# A nanobody against the Xanthomonadales Trp operon repressor

The nanobody covered a mostly helical surface of the Trp operon repressor from Xanthomonadales. Its leucine-rich CDR3 lay on a patch of aliphatic and aromatic side chains with charged neighbours, while CDR1 and CDR2 met a more polar stretch. All structures and binding outcomes here came from computer modelling, not from measurement.

Target sequence: MEHLAALDSPEEIRWLLEQLLTDRELHDIGDRLHIYSLLVSGEYSQRAIAQLAKVSISKVERGASNARSPKVRAYFRKHFPA

Starting nanobody: QVQLQESGGGLVQAGGSLRLSCAASRSLFILIIMNWYRQPPGMQRELVATITHRDVPIYADSVKGRFTISRDRARNTVYLQMNSLKPEDTGVYYCNAIDLLLNLLGGEDYWGQGTQVTVSS

The two are predicted to dock like this:
């Protein structure tokens, strides 16, 4: 983790994560990021999010539970503006 | 690092069809959401269609049933097939790519320069 924090650009960190993670792990991260982006938009029901992201409703419910944290919501709203 | 280039715009009569292409300069990673936006003359840019990283299409109500978004990952290209065109569809069409992981890390989206679509009555 210290090496990630020492990197100077999002592109370098993005590249390093690709080297460290399997395709499955990256896919799972992508699904979770997509869920958060849709949740913070406020435009979709949880069922609609599950359909759009092709994930189980359980994953969406877990994301919604985590997004009750104001810090989590603020972080993802900052990085995924509508 | 990644450049997007739109093509396929032009002048067409109402009721006609156009196919827009958005080619990426290099292979895009699997976490990419692709969007088509349009900016009508004198108006704000508006989202037209999205294809998610899982290849699920989403459309603005104004284009549902007339437009189709698709992706060819092998060619690093996204398409917008536009049928039954109306004068209201006139505008500059922009391709946009969102890398979900890059954006989380504070990186920015990729944008094309746009292609003009003009639908005459």
């Amino acid at each position: 983790m210290e090496h990630l924090a020492a990197l100077d650009s999002p592109e370098e960190i993005r590249w390093l994560l690709e080297q460290l993670l399997t395709d499955r792990e990256l896919h799972d991260i992508g699904d979770r990021l997509h869920i958060y982006s849709l949740l913070v938009s406020g435009e979709y029901s949880q069922r609609a999010i599950a359909q759009l992201a092709k994930v189980s409703i359980s994953k969406v419910e877990r994301g919604a539970s985590n997004a009750r944290s104001p810090k989590v919501r603020a972080y993802f709203r900052k990085h995924f503006p509508a | 690092q990644v450049q997007l280039q739109e093509s396929g715009g032009g002048l067409v009569q109402a009721g006609g069809s156009l196919r827009l292409s958005c080619a990426a300069s290099r292979s895009l990673f699997i976490l990419i959401i692709m969007n088509w936006y349009r900016q009508p003359p004198g108006m704000q840019r508006e989202l037209v269609a999205t294809i998610t990283h899982r290849d699920v299409p989403i459309y603005a109500d104004s284009v549902k049933g007339r437009f189709t978004i698709s992706r060819d990952r092998a060619r690093n290209t996204v398409y917008l097939q536009m049928n039954s065109l109306k004068p209201e569809d006139t505008g500059v069409y922009y391709c946009n790519a969102i890398d979900l992981l890059l954006n989380l890390l504070g990186g920015e989206d990729y944008w094309g320069q746009g292609t003009q679509v003009t639908v005459s009555s």

Residues are numbered sequentially along each chain, not by an antibody scheme.

## Step 1: Leu100Arg and Leu104Pro

Leu100Arg with Leu104Pro came out far behind the starting design in the prediction. In CDR3, Leu100 had rested against the target's Gly30, Leu33 and Phe80. Leu104 had nestled among target Leu33, Tyr75, Phe76 and Phe80, with backbone hydrogen bonds to Tyr75 and His79. The variant could not be placed reliably. A charge in this greasy patch and proline's restricted backbone were both plausible causes.

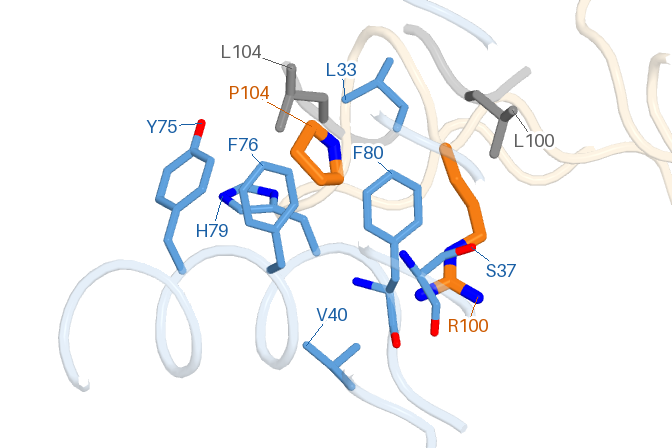
Leu100Arg and Leu104Pro overlaid on the earlier pose, with old side chains gray, new ones orange, and target residues including Leu33, Tyr75 and Phe80 blue. Only one of the repeated predictions is pictured each time, with dashes for its possible hydrogen bonds; some don't hold up in repeat predictions, and the text doesn't count them.

## Step 2: Leu101Lys

On its own, Leu101Lys fell far behind in the prediction. This CDR3 leucine had lain against the target's Arg14, Leu17 and Leu33, and with lysine no convincing complex emerged. A positive charge probably fitted poorly beside two leucines and an arginine.

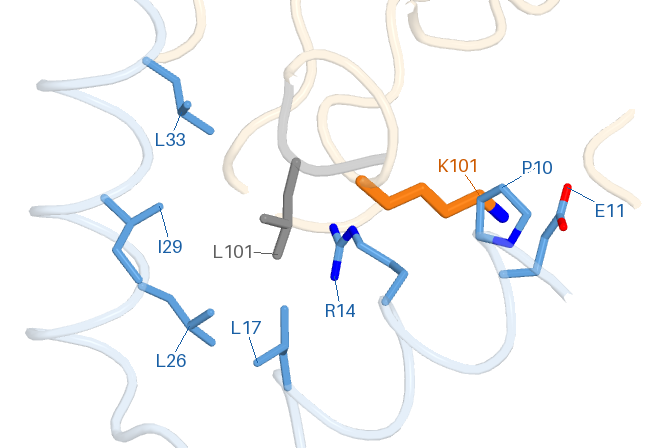
Leu101Lys overlaid on the earlier pose, near target Arg14, Leu17 and Leu33.

## Step 3: Asp99Trp and Leu102Tyr

The prediction put Asp99Trp with Leu102Tyr far behind. In CDR3, Asp99 had formed a salt bridge with target Arg14, and Leu102 had covered target Pro10 and Glu11. The variant's position was uncertain. Losing the charge pair or adding bulky rings could have been responsible.

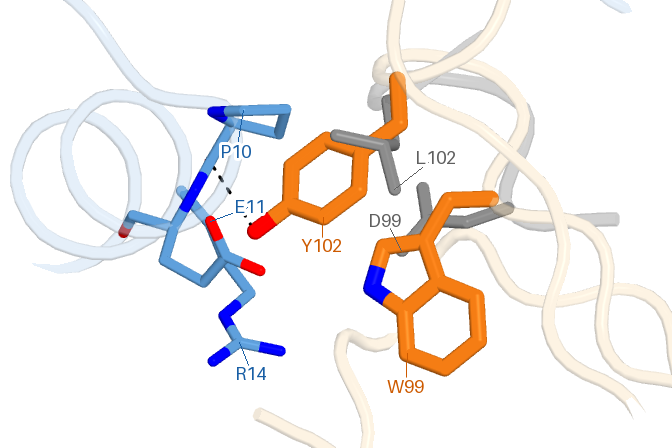
Asp99Trp and Leu102Tyr beside target Pro10, Glu11 and Arg14.

## Step 4: His53Tyr and Leu104Phe

His53Tyr and Leu104Phe together came out ahead in the prediction, and both entered the working design. In CDR2, His53 had touched target Gly30 and His34 and hydrogen-bonded to Asp31. Tyrosine kept these contacts, added packing against target His27 and Asp31, and hydrogen-bonded to the backbone of Gly30 and Asp31.

Phe104 kept leucine's hydrophobic neighbours and its backbone bond to target His79, though not the one to Tyr75. The binder's Leu100 and Asn103 lost links to target Phe80 and His79, respectively. Tyrosine's longer reach, a ring among the target's aromatics, or both may have outweighed those losses.

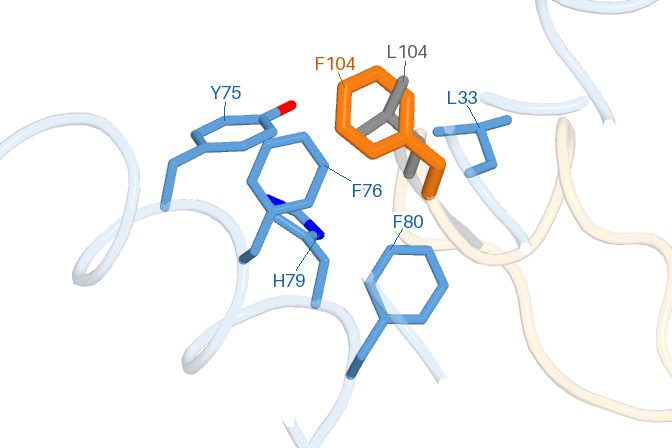
Leu104Phe among target Leu33, Tyr75, Phe76, His79 and Phe80.

## Step 5: Leu102Glu

Leu102Glu came out behind the working design in the prediction. Like leucine, glutamate lay against target Pro10, Glu11 and Arg14. It gained a salt bridge to Arg14 but brought its charge close to Glu11, and the binder's Leu100 and Leu101 both lost touch with target Leu33. Repulsion and looser packing apparently cost more than the bridge returned.

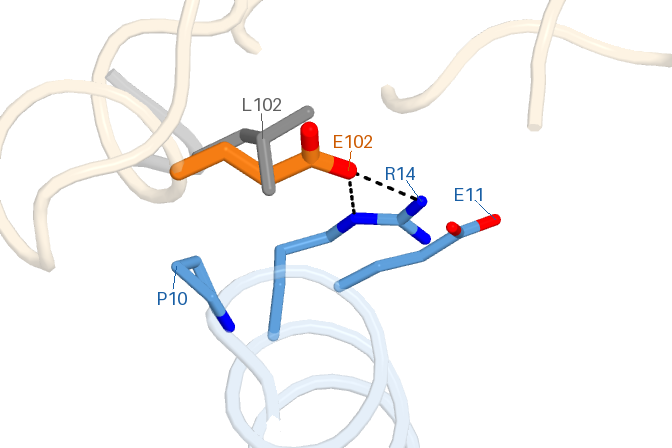
Leu102Glu with target Pro10, Glu11 and Arg14.

## Step 6: Ile58Met

Ile58Met finished about level in the prediction and was not kept. Either side chain at this CDR2 position leaned on target Leu52, and the binder's Leu31 picked up a contact with target His27. The contact at position 58 seemed undemanding about shape.

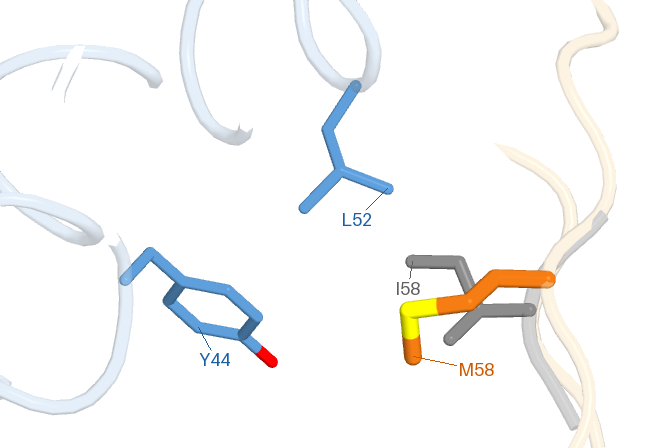
Ile58Met near target Tyr44 and Leu52.

## Step 7: Gly106Ser

With Gly106Ser, the design dropped behind in the prediction. This CDR3 glycine had only grazed target Pro10 and His79, and serine found no lasting partner. The binder's Leu105 lost target Arg14, although its Leu31 and Leu100 gained target His27 and Gly30, respectively. These shifts did not clearly explain the result, but the loop may have relied on glycine's flexibility.

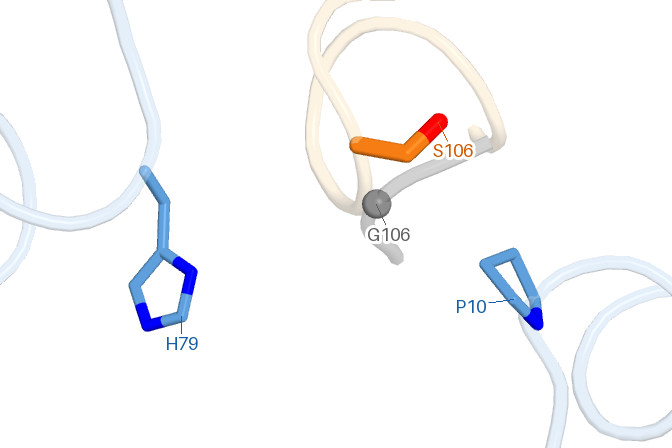
Gly106Ser near target Pro10 and His79.

## Step 8: Ile30Val and Leu105Val

Ile30Val with Leu105Val came out roughly even in the prediction, so neither was carried forward. In CDR1, Ile30 had contacted target Asp23, Leu26 and His27, whereas valine merely brushed His27. In CDR3, Val105 held on to target Pro10 and Ile13 but no longer reached Arg14. The binder's Leu31 and Tyr53 also shed contacts, while Leu100 regained target Phe80. The lost contacts may have mattered little, or the changes may have offset each other.

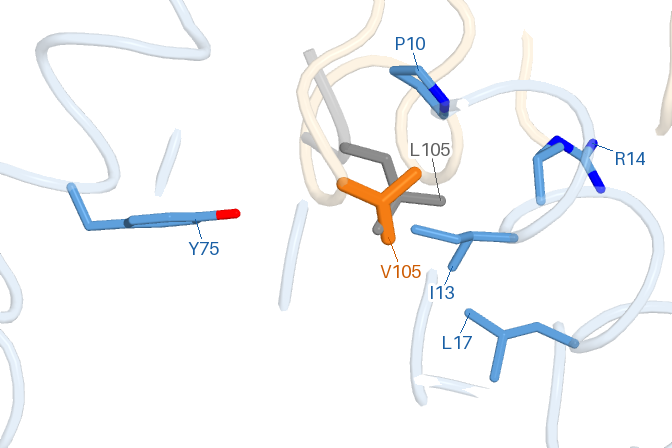
Leu105Val beside target Pro10, Ile13 and Arg14.

## Step 9: Arg54Glu and Ile58Thr

The CDR2 mutations Arg54Glu and Ile58Thr moved the design ahead in the prediction, and both were kept. Arg54 had formed a salt bridge with target Asp31. Glutamate instead hydrogen-bonded to target His27, retaining the packing and backbone bond with target Lys54. Thr58 scarcely reached target Leu52, and the binder's Tyr53 lost its packing against target Gly30.

The contacts did not readily explain the gain, since Glu54 sat near the like charge of target Asp31. The new hydrogen bond and nearby lysine may have compensated, or threonine may have suited its position better.

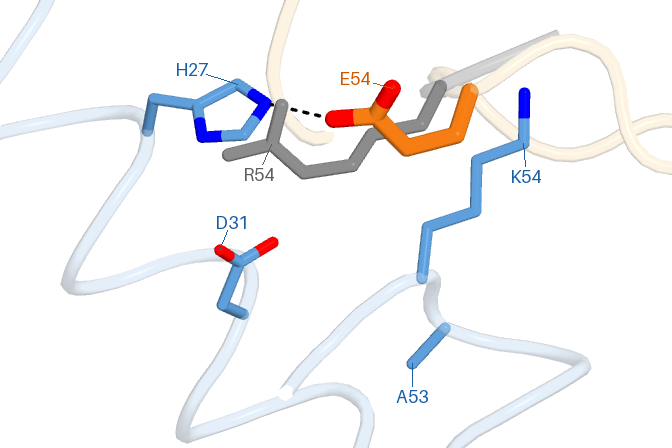
Arg54Glu with target His27, Asp31 and Lys54.

## Step 10: Leu101Phe and Gly106Tyr

Leu101Phe plus Gly106Tyr landed far behind the new working design in the prediction. No dependable binding arrangement was found. A rigid ring may not have fitted leucine's place against target Arg14, Leu17 and Leu33. Tyrosine could equally have disturbed the loop where glycine had skimmed target Pro10 and His79.

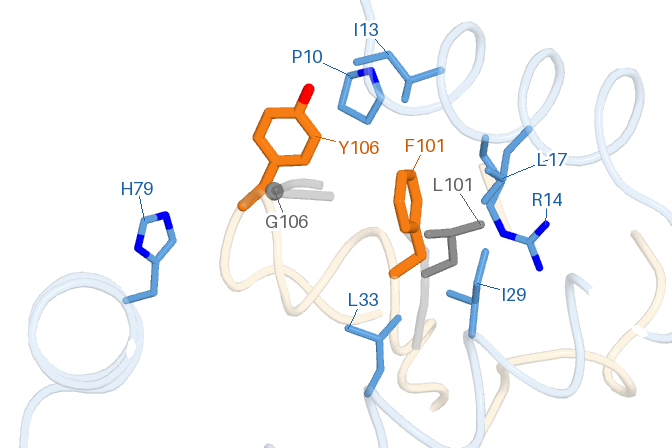
Leu101Phe and Gly106Tyr near target Pro10, Arg14, Leu17, Leu33 and His79.

## Step 11: Thr52Trp and Gly107Phe

Combining Thr52Trp and Gly107Phe left the design far behind in the prediction. Thr52 in CDR2 had sat against target His34, and Gly107 in CDR3 had lightly touched target Pro10. The model could not settle on a complex, perhaps because one or both sites lacked room for a large ring.

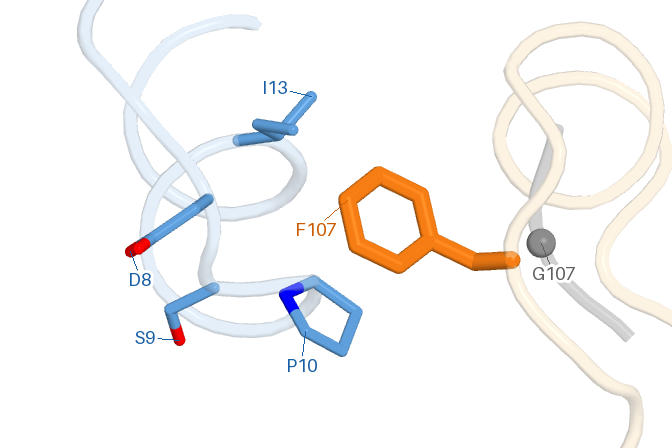
Gly107Phe near target Asp8, Ser9, Pro10 and Ile13.

## Step 12: Val56Pro and Leu101Asp

Val56Pro with Leu101Asp came out far behind in the prediction, with no trustworthy placement on the target. Val56 in CDR2 had contacted target Leu52 and Lys54. Aspartate at 101 would have set a charge beside target Leu17 and Leu33, a likely penalty even with Arg14 nearby, though proline may also have distorted CDR2.

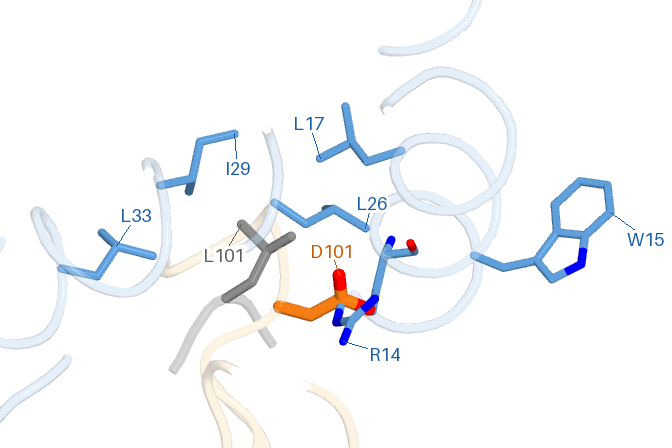
Leu101Asp overlaid on the earlier pose, near target Arg14, Leu17 and Leu33.

## Step 13: Leu102Ala

The single mutation Leu102Ala put the design far behind in the prediction. Leucine had covered target Pro10, Glu11 and Arg14, but alanine made only glancing contact with Pro10 and Arg14. The binder's Leu105 also lost that arginine. Together with the glutamate result, this suggested that position 102 needed a sizeable nonpolar side chain despite its charged surroundings.

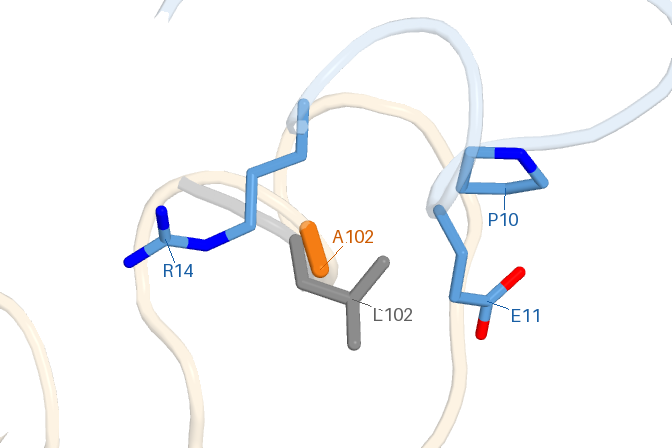
Leu102Ala facing target Pro10, Glu11 and Arg14.

## Step 14: Tyr53Leu and Leu105Phe

In the prediction, Tyr53Leu with Leu105Phe came out behind. Leu53 touched target Gly30 and His34 but gave up tyrosine's contact with His27 and its hydrogen bonds to Gly30 and Asp31. Phe105 stayed on target Pro10 and Ile13 and traded Arg14 for Leu17. The missing hydrogen bonds were a plausible cause, although neither mutation was tested alone.

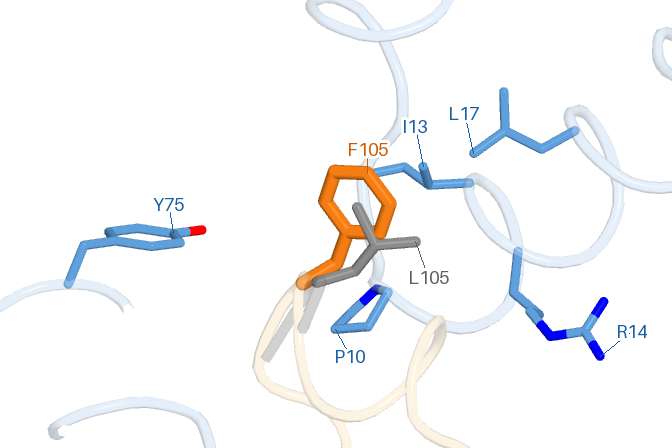
Leu105Phe among target Pro10, Ile13, Arg14 and Leu17.

## Step 15: Leu101Asn

Leu101Asn ended far behind in the prediction, and its binding geometry was unresolved. Asparagine is close to leucine in size and uncharged, so polarity alone seemed enough to spoil the fit against target Arg14, Leu17 and Leu33.

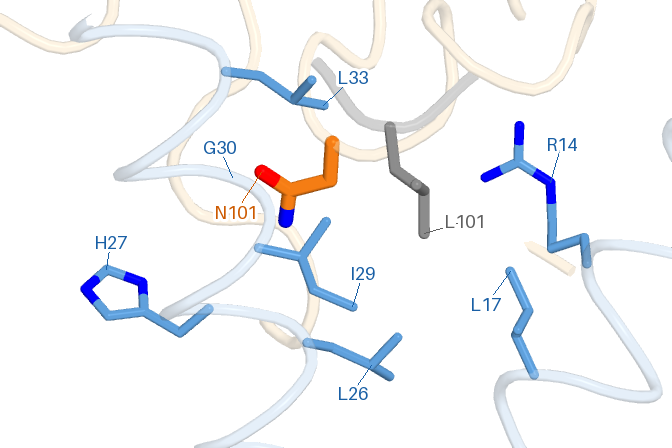
Leu101Asn overlaid on the earlier pose, near target Arg14, Leu17, Ile29 and Leu33.

## Step 16: Asn103Thr

Asn103Thr came out ahead in the prediction and joined the working design. Both side chains at this CDR3 position rested on target Phe80. Elsewhere, the binder's Leu100 gained target Gly30, and its Tyr53 lost target His34. Threonine's methyl group may have suited the phenyl ring, or its branching may have steadied the loop, but the contacts left this open.

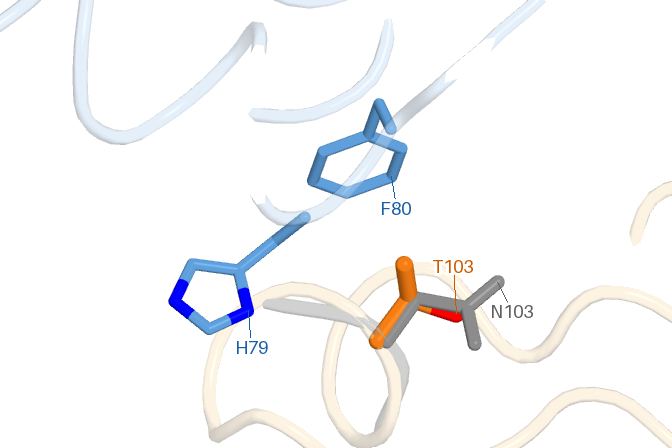
Asn103Thr beside target His79 and Phe80.

## The resulting design

The best design carried His53Tyr, Arg54Glu, Ile58Thr, Asn103Thr and Leu104Phe. It came out far ahead of the start in the prediction, with a confidently modelled interface.

Final sequence: QVQLQESGGGLVQAGGSLRLSCAASRSLFILIIMNWYRQPPGMQRELVATITYEDVPTYADSVKGRFTISRDRARNTVYLQMNSLKPEDTGVYYCNAIDLLLTFLGGEDYWGQGTQVTVSS

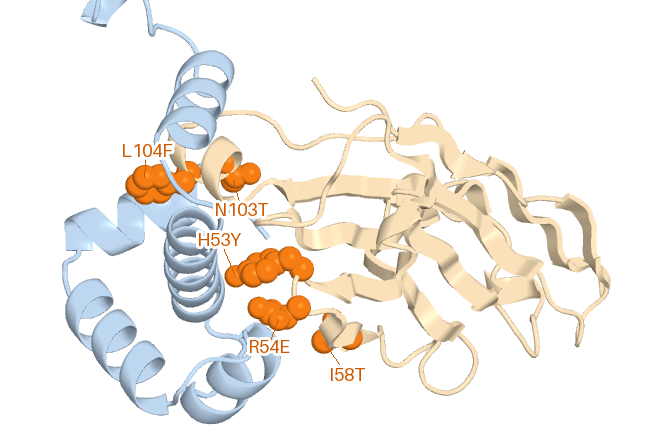
The final complex, with the target pale blue, the nanobody pale orange and the side chains that differ from the start as orange spheres.

## What the target wanted from a binder

The predictions favored a hydrophobic CDR3. The clearest preferences were for leucine at 101, against target Arg14, Leu17 and Leu33, and leucine at 102, over target Pro10, Glu11 and Arg14. Threonine was preferred to asparagine at 103. Leu100 and Phe104 covered the patch around target Leu33 and Phe80, and Asp99 paired with target Arg14, though these positions were only mutated alongside others.

In CDR2, the favored designs offered hydrogen bonds, from Tyr53 to target Gly30 and Asp31 and from Glu54 to target His27. That evidence also came from paired mutations. Binder positions 30, 58 and 105 appeared to tolerate modest changes.

The predictions argued against polar or charged residues at 101, a small or acidic residue at 102, and replacing Gly106. Pairs that put proline into the contact loops, or large rings in place of small residues, also fared badly. A new salt bridge was no guarantee of better predicted binding when hydrophobic packing was lost with it.